Student: A tyrosine in one of the target's loops sits among several nanobody side chains. What protein does it belong to?

Tutor: Cx9C motif-containing protein 4, a mitochondrial protein from Sordariomycetes fungi. All structures and binding outcomes here are computed predictions, not measurements.

Student: Here is the target: MAPEEDIQAKPPCHPRACAIQDCLTKNSYNEARCQHLIDALYDCCDAFYRKNGDDASTVSCPKPNLLRLKLSQRQKEQARRAQ

And the starting nanobody: EVQLQASGGGFVQPGGSLRLSCAASGSTSGLYGIGWFRQAPGKEREFVSAIRADSSGTSYYADSVKGRFTISRDNSKNTVYLQMNSLRAEDTATYYCAPILYYAGLSDIEYWGQGTQVTVSS

Computed backbone of the complex, before any changes:
Amino acid sequence: MAPEEDIQAKPPCHPRACAIQDCLTKNSYNEARCQHLIDALYDCCDAFYRKNGDDASTVSCPKPNLLRLKLSQRQKEQARRAQ
Amino acid sequence: EVQLQASGGGFVQPGGSLRLSCAASGSTSGLYGIGWFRQAPGKEREFVSAIRADSSGTSYYADSVKGRFTISRDNSKNTVYLQMNSLRAEDTATYYCAPILYYAGLSDIEYWGQGTQVTVSS
Repeated sequence: MAPEEDIQAKPPCHPRACAIQDCLTKNSYNEARCQHLIDALYDCCDAFYRKNGDDASTVSCPKPNLLRLKLSQRQKEQARRAQ
Repeated sequence: EVQLQASGGGFVQPGGSLRLSCAASGSTSGLYGIGWFRQAPGKEREFVSAIRADSSGTSYYADSVKGRFTISRDNSKNTVYLQMNSLRAEDTATYYCAPILYYAGLSDIEYWGQGTQVTVSS
């Protein structure tokens, strides 16, 4: 669920990417403390690629292949935690 | 497309100082920053310090090194430095510099390079 505003940011998804790095640097790169922001970025990136195609790019997002891997890993982890 | 090369490690007594260098080749445009990480034998890699690539040059430090280490950047040489003072045995590790992408955590860094060894012992 990515607001259209973030997809149309310059560069696309930039506000969510900055939020991740702010969180990571404040927390000594402890990804677990920042996971909700990382998940929010992945949602924006997914929406960005769905809208613009896999040939598009933004510095804020991993390449489509890596993004799909990360989304798959998150889905498996969320299913496990929902138990 | 950026390649980073860490150097400047060595042997030093407790309380001593070293300055590490992270030379960049290729474009640093698009990076959030450049960071230093370290890994001691048998431990996970951990964050040490980072500096933003933008004009602010905002710097960040892990609590364990704050007040002892200083990160800086020389844009004319395309190089980031880590000045390490008041070194302790616990600082012994291989130190790596890595590009910080907007989307990357530690698990997202593909290549770490060779790193440079810092050994603090009496």

How do they meet?

Tutor: Numbering each chain sequentially, without an antibody scheme, that tyrosine is the target's Y29, touched by the nanobody's F37, F47, I100 and L106. The CDR3 loop also hydrogen-bonds to the target's Q21 and E31, and its D108 forms a salt bridge with the target's K70.

Student: Should I expect the nanobody replacement S107R to leave binding intact, or change it?

Tutor: Leave it intact, by prediction. This CDR3 serine hydrogen-bonds to the target's E31 through backbone and side chain. Arginine keeps the backbone bond and rests against E31, but forms no salt bridge despite its charge. The starting design stays.

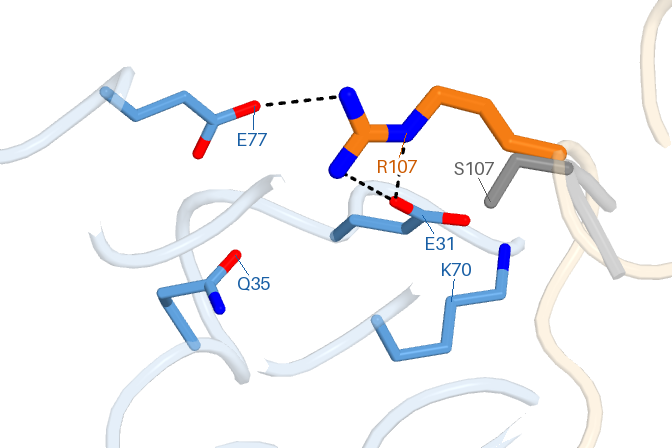
S107R near the target's E31 and K70, with the old side chain gray, the new one orange and target residues blue. Here and below, any dashes link polar atoms that lie close in one sampled model; the text counts only contacts that most of the models share.

Student: Is binding diminished in the Y103L+S107F mutant?

Tutor: Yes, predicted binding is diminished. In CDR3, Y103 lies against the target's S60, C61 and P62. Leucine removes that ring, while phenylalanine removes the hydroxyl that bonds to the target's E31. The mutant cannot be placed reliably, and either replacement could be responsible.

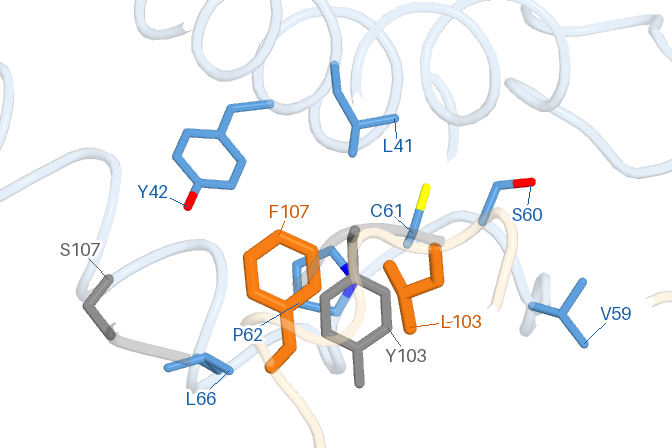
Y103L+S107F, with target residues including S60, C61 and P62.

Student: What happens to binding with Y32W+Y103L?

Tutor: It likely goes down. Y32, in CDR1, touches the target's Q21 and hydrogen-bonds to its D22. Tryptophan is bulkier and lacks the hydroxyl, but the new contacts are uncertain. Both weaker mutants share Y103L, which makes it a suspect.

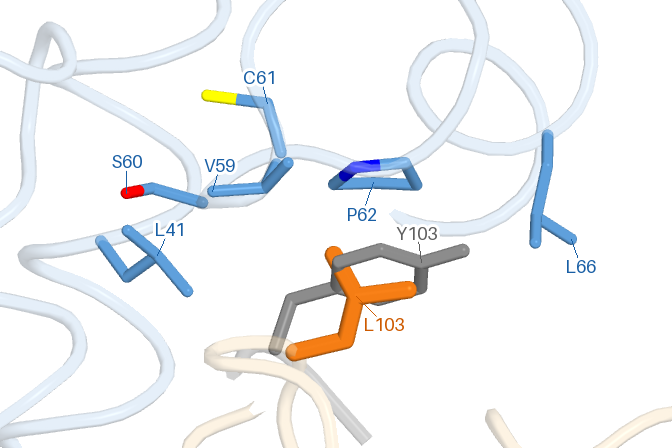
Y103L beside the target's S60, C61 and P62.

Student: Is I100L+Y102F a poorer binder than the best design so far?

Tutor: No, it is predicted to be equivalent. In CDR3, leucine still meets the target's Y29, although the nanobody's L106 loses that contact. Phenylalanine keeps Y102's contacts with the target's H14, A17 and V59 and its backbone bond to Q21, so the hydroxyl seems dispensable. Neither replacement is kept.

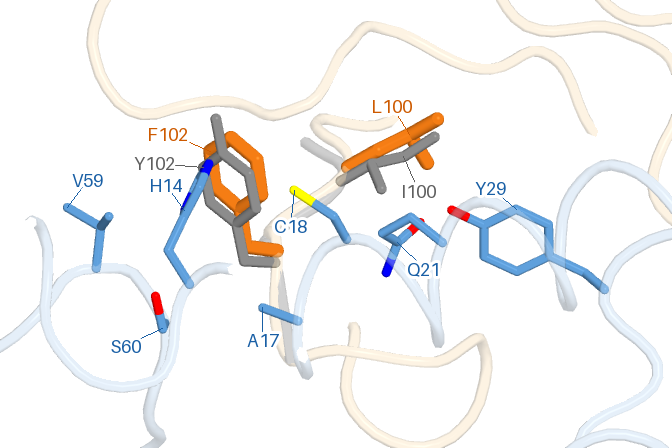
I100L+Y102F among the target's H14, A17, Q21, Y29 and V59.

Student: Should I expect L101F+Y103V to change binding?

Tutor: Yes, for the worse, the predictions say. L101 in CDR3 bonds to the target's Q21 through its backbone, which phenylalanine could also do in principle. Valine takes the ring away from the target's S60 to P62 loop. With no dependable arrangement for the mutant, the blame stays unassigned.

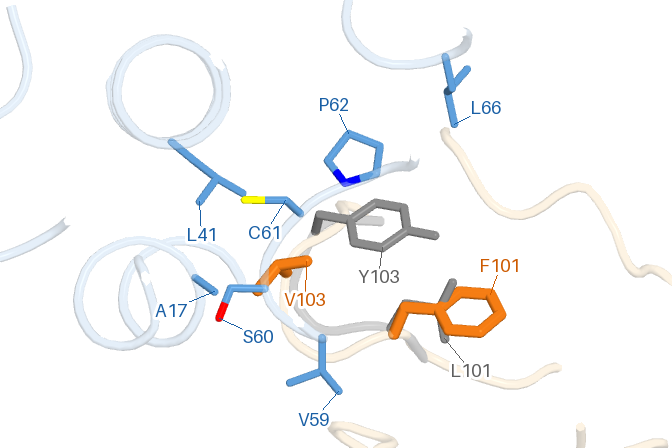
L101F+Y103V laid onto the earlier design's pose, near the target's A17, S60, C61 and P62.

Student: Does Y32T+I100W diminish binding?

Tutor: It is predicted to. Threonine may be too short to replace tyrosine against the target's Q21 and D22, and tryptophan may crowd its Y29 where isoleucine fits. Both are guesses, since the mutant's position is unresolved.

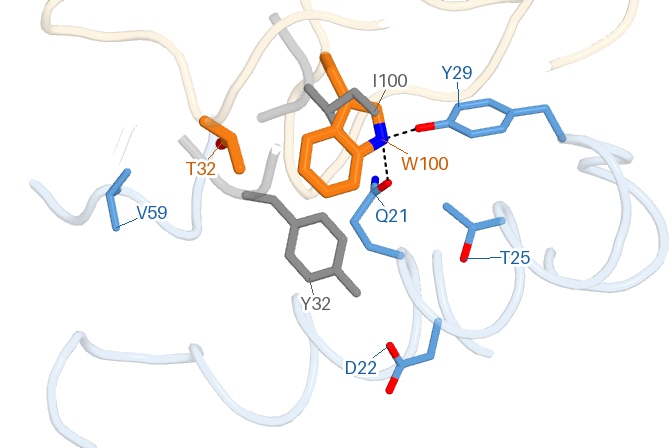
Y32T+I100W near the target's Q21, D22 and Y29.

Student: What happens with G30N+L101D?

Tutor: Binding likely stays put. In CDR1, asparagine settles against the target's V59, which glycine only grazes, and aspartate preserves the backbone bond to the target's Q21. However, the nanobody's A104 loses its bond to Q21, and L106 leaves the target's Y29. Gains and losses may cancel, and the starting design stays.

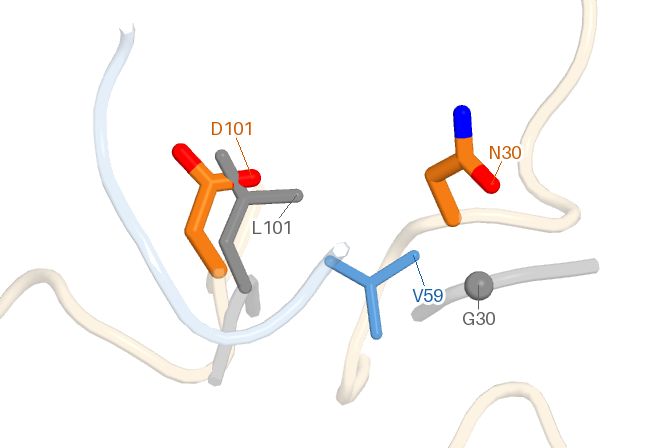
G30N+L101D with the target's V59.

Student: Is Y103V alone a poorer binder than the best design so far?

Tutor: Yes, a poorer predicted binder, with no trustworthy placement. This time the replacement is isolated. I infer that the target's S60, C61 and P62 need a broad ring against them, which a short, branched side chain cannot supply. Aromatic rings often stack well on proline.

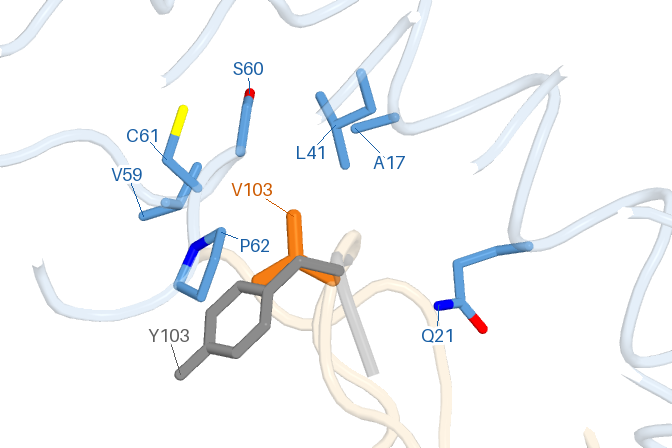
Y103V facing the target's S60, C61 and P62.

Student: Should I expect L31V to leave binding intact, or change it?

Tutor: Leave it intact, as modelled. Neither side chain at this CDR1 position makes lasting contact with the target, and the replacement is not kept.

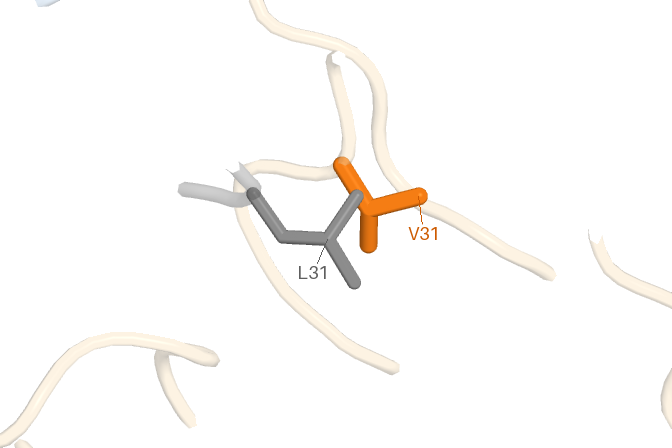
L31V, with no target residue close enough to draw.

Student: Is binding diminished in Y32F+L106R?

Tutor: No, predicted binding is enhanced, and this becomes the best design so far. Phenylalanine stays against the target's Q21 but gives up the hydrogen bond to D22. In CDR3, arginine keeps the backbone bond to the target's E31 but loses leucine's contact with Y29. These contacts don't explain the gain, and neither replacement can claim it alone.

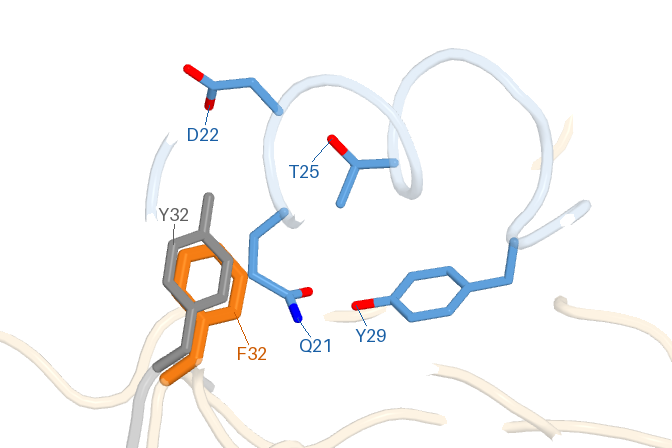
Y32F beside the target's Q21, D22, T25 and Y29.

Student: What happens to binding with F32R+Y103I?

Tutor: It likely falls sharply, and no convincing complex emerges. Two rings go at once, one from the target's Q21 and one from its S60 to P62 loop. Isoleucine may fall short as valine does, though the arginine could also contribute.

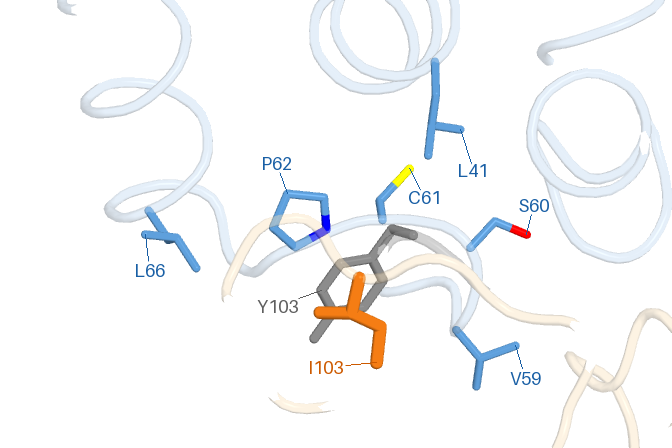
Y103I near the target's S60, C61 and P62.

Student: Is G30M+G33A a poorer binder than the best design so far?

Tutor: No, it is predicted to be better, and both CDR1 replacements are carried forward. Methionine lays a hydrophobic side chain against the target's V59, which glycine hardly reaches. Position 33 has no consistent target contact either way, but alanine might stiffen the loop, so I cannot divide the credit.

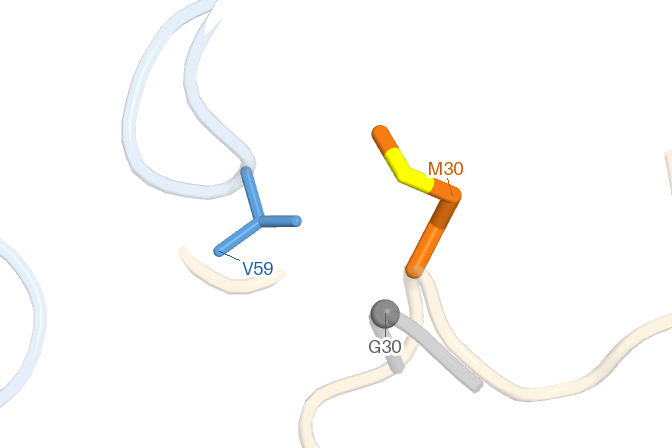
G30M beside the target's V59.

Student: Should I expect G105V to change binding?

Tutor: Yes, greatly for the better in the prediction, making it the best design so far. This CDR3 glycine only brushes the target's L24 and E31, whereas valine nestles against E31 and I38, probably filling a gap.

Its neighbors adjust too. R106 now hydrogen-bonds to the backbone of the target's S28 and Y29, and I109 reaches Y29. S107 loses its bonds to the target's E31, but D108 no longer sits close to that like charge.

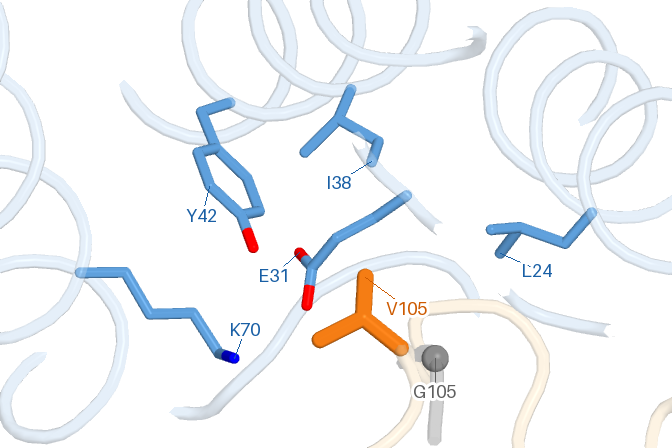
G105V among the target's L24, E31 and I38.

Student: Is binding diminished in the F32L mutant?

Tutor: Yes, predicted binding is greatly diminished. Leucine still touches the target's Q21, but the nanobody's R106 loses its bond to the target's Y29 backbone. Hydrophobicity alone seems insufficient, and the flat ring may help hold the neighboring contacts in place.

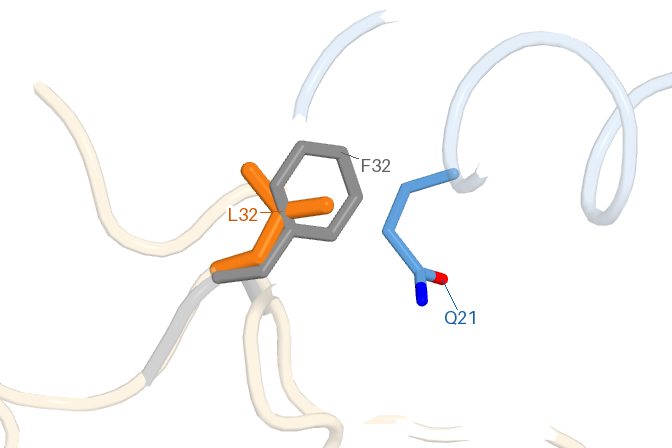
F32L beside the target's Q21.

Student: What happens with V105S+R106F?

Tutor: Binding likely drops a long way. Serine leaves the target's I38 and only skims E31. Phenylalanine touches the target's Y29 and makes a backbone bond to E31, but cannot reproduce arginine's bonds to S28 and Y29. The nanobody's A104 also loses the target's Q21, and I109 loses Y29. Either replacement, or both, could be the cause.

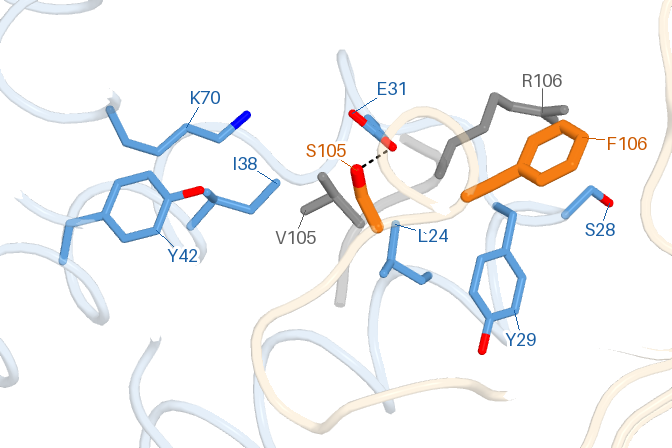
V105S+R106F near the target's S28, Y29, E31 and I38.

Student: Is F32N a poorer binder than the best design so far?

Tutor: Yes, far poorer by prediction. Asparagine touches the target's Q21 and even adds a hydrogen bond to it. Yet the nanobody's L101 loses its own bond to Q21, and R106 loses its bonds to the target's S28 and Y29. As with leucine, removing the ring appears to unsettle CDR3.

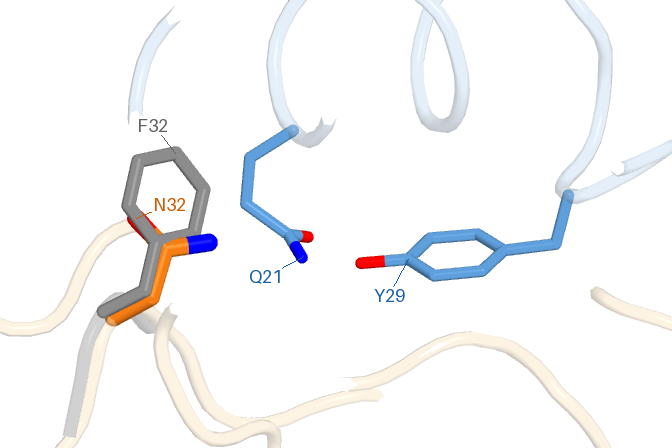
F32N near the target's Q21 and Y29.

Student: Which design comes out best overall?

Tutor: The one carrying G30M+Y32F+G33A+G105V+L106R. It is predicted to bind far better than the start, with a confidently modelled interface.

Its sequence is: EVQLQASGGGFVQPGGSLRLSCAASGSTSMLFAIGWFRQAPGKEREFVSAIRADSSGTSYYADSVKGRFTISRDNSKNTVYLQMNSLRAEDTATYYCAPILYYAVRSDIEYWGQGTQVTVSS

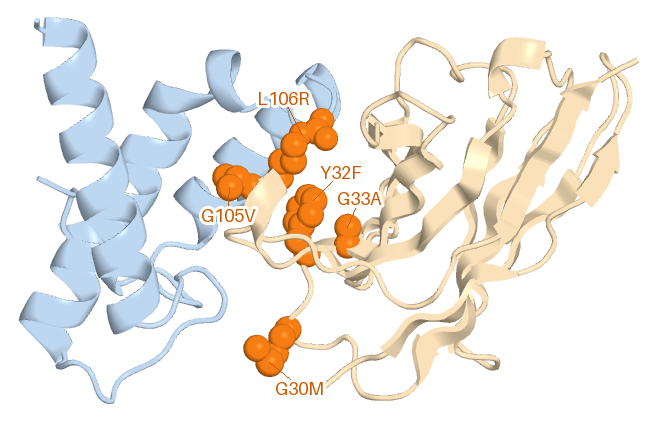
The whole final complex, with the target pale blue, the binder pale orange and side chains that differ from the start as orange spheres.

Student: So what does this target want from a binder?

Tutor: The predictions favor tyrosine at nanobody position 103, against the target's S60 to P62 loop, and phenylalanine at 32, against its Q21. They also favor valine at 105, beside the target's E31 and I38, which gives the clearest gain from a single replacement. Arginine at 106 and methionine at 30 suit the target's S28 to Y29 backbone and V59 respectively, though each arrives with a second replacement.

Around these, the favored design holds the target's Q21 with the backbone of nanobody residues 101, 102 and 104, surrounds its Y29 with F47, I100 and I109, and pairs its K70 with D108. Either tyrosine or phenylalanine appears to serve at 102, and positions 31 and 107 tolerate the single replacements tried.

The predictions argue against trading the rings at 32 and 103 for smaller, nonaromatic side chains, even when that adds a hydrogen bond, and against giving up V105 and R106 together.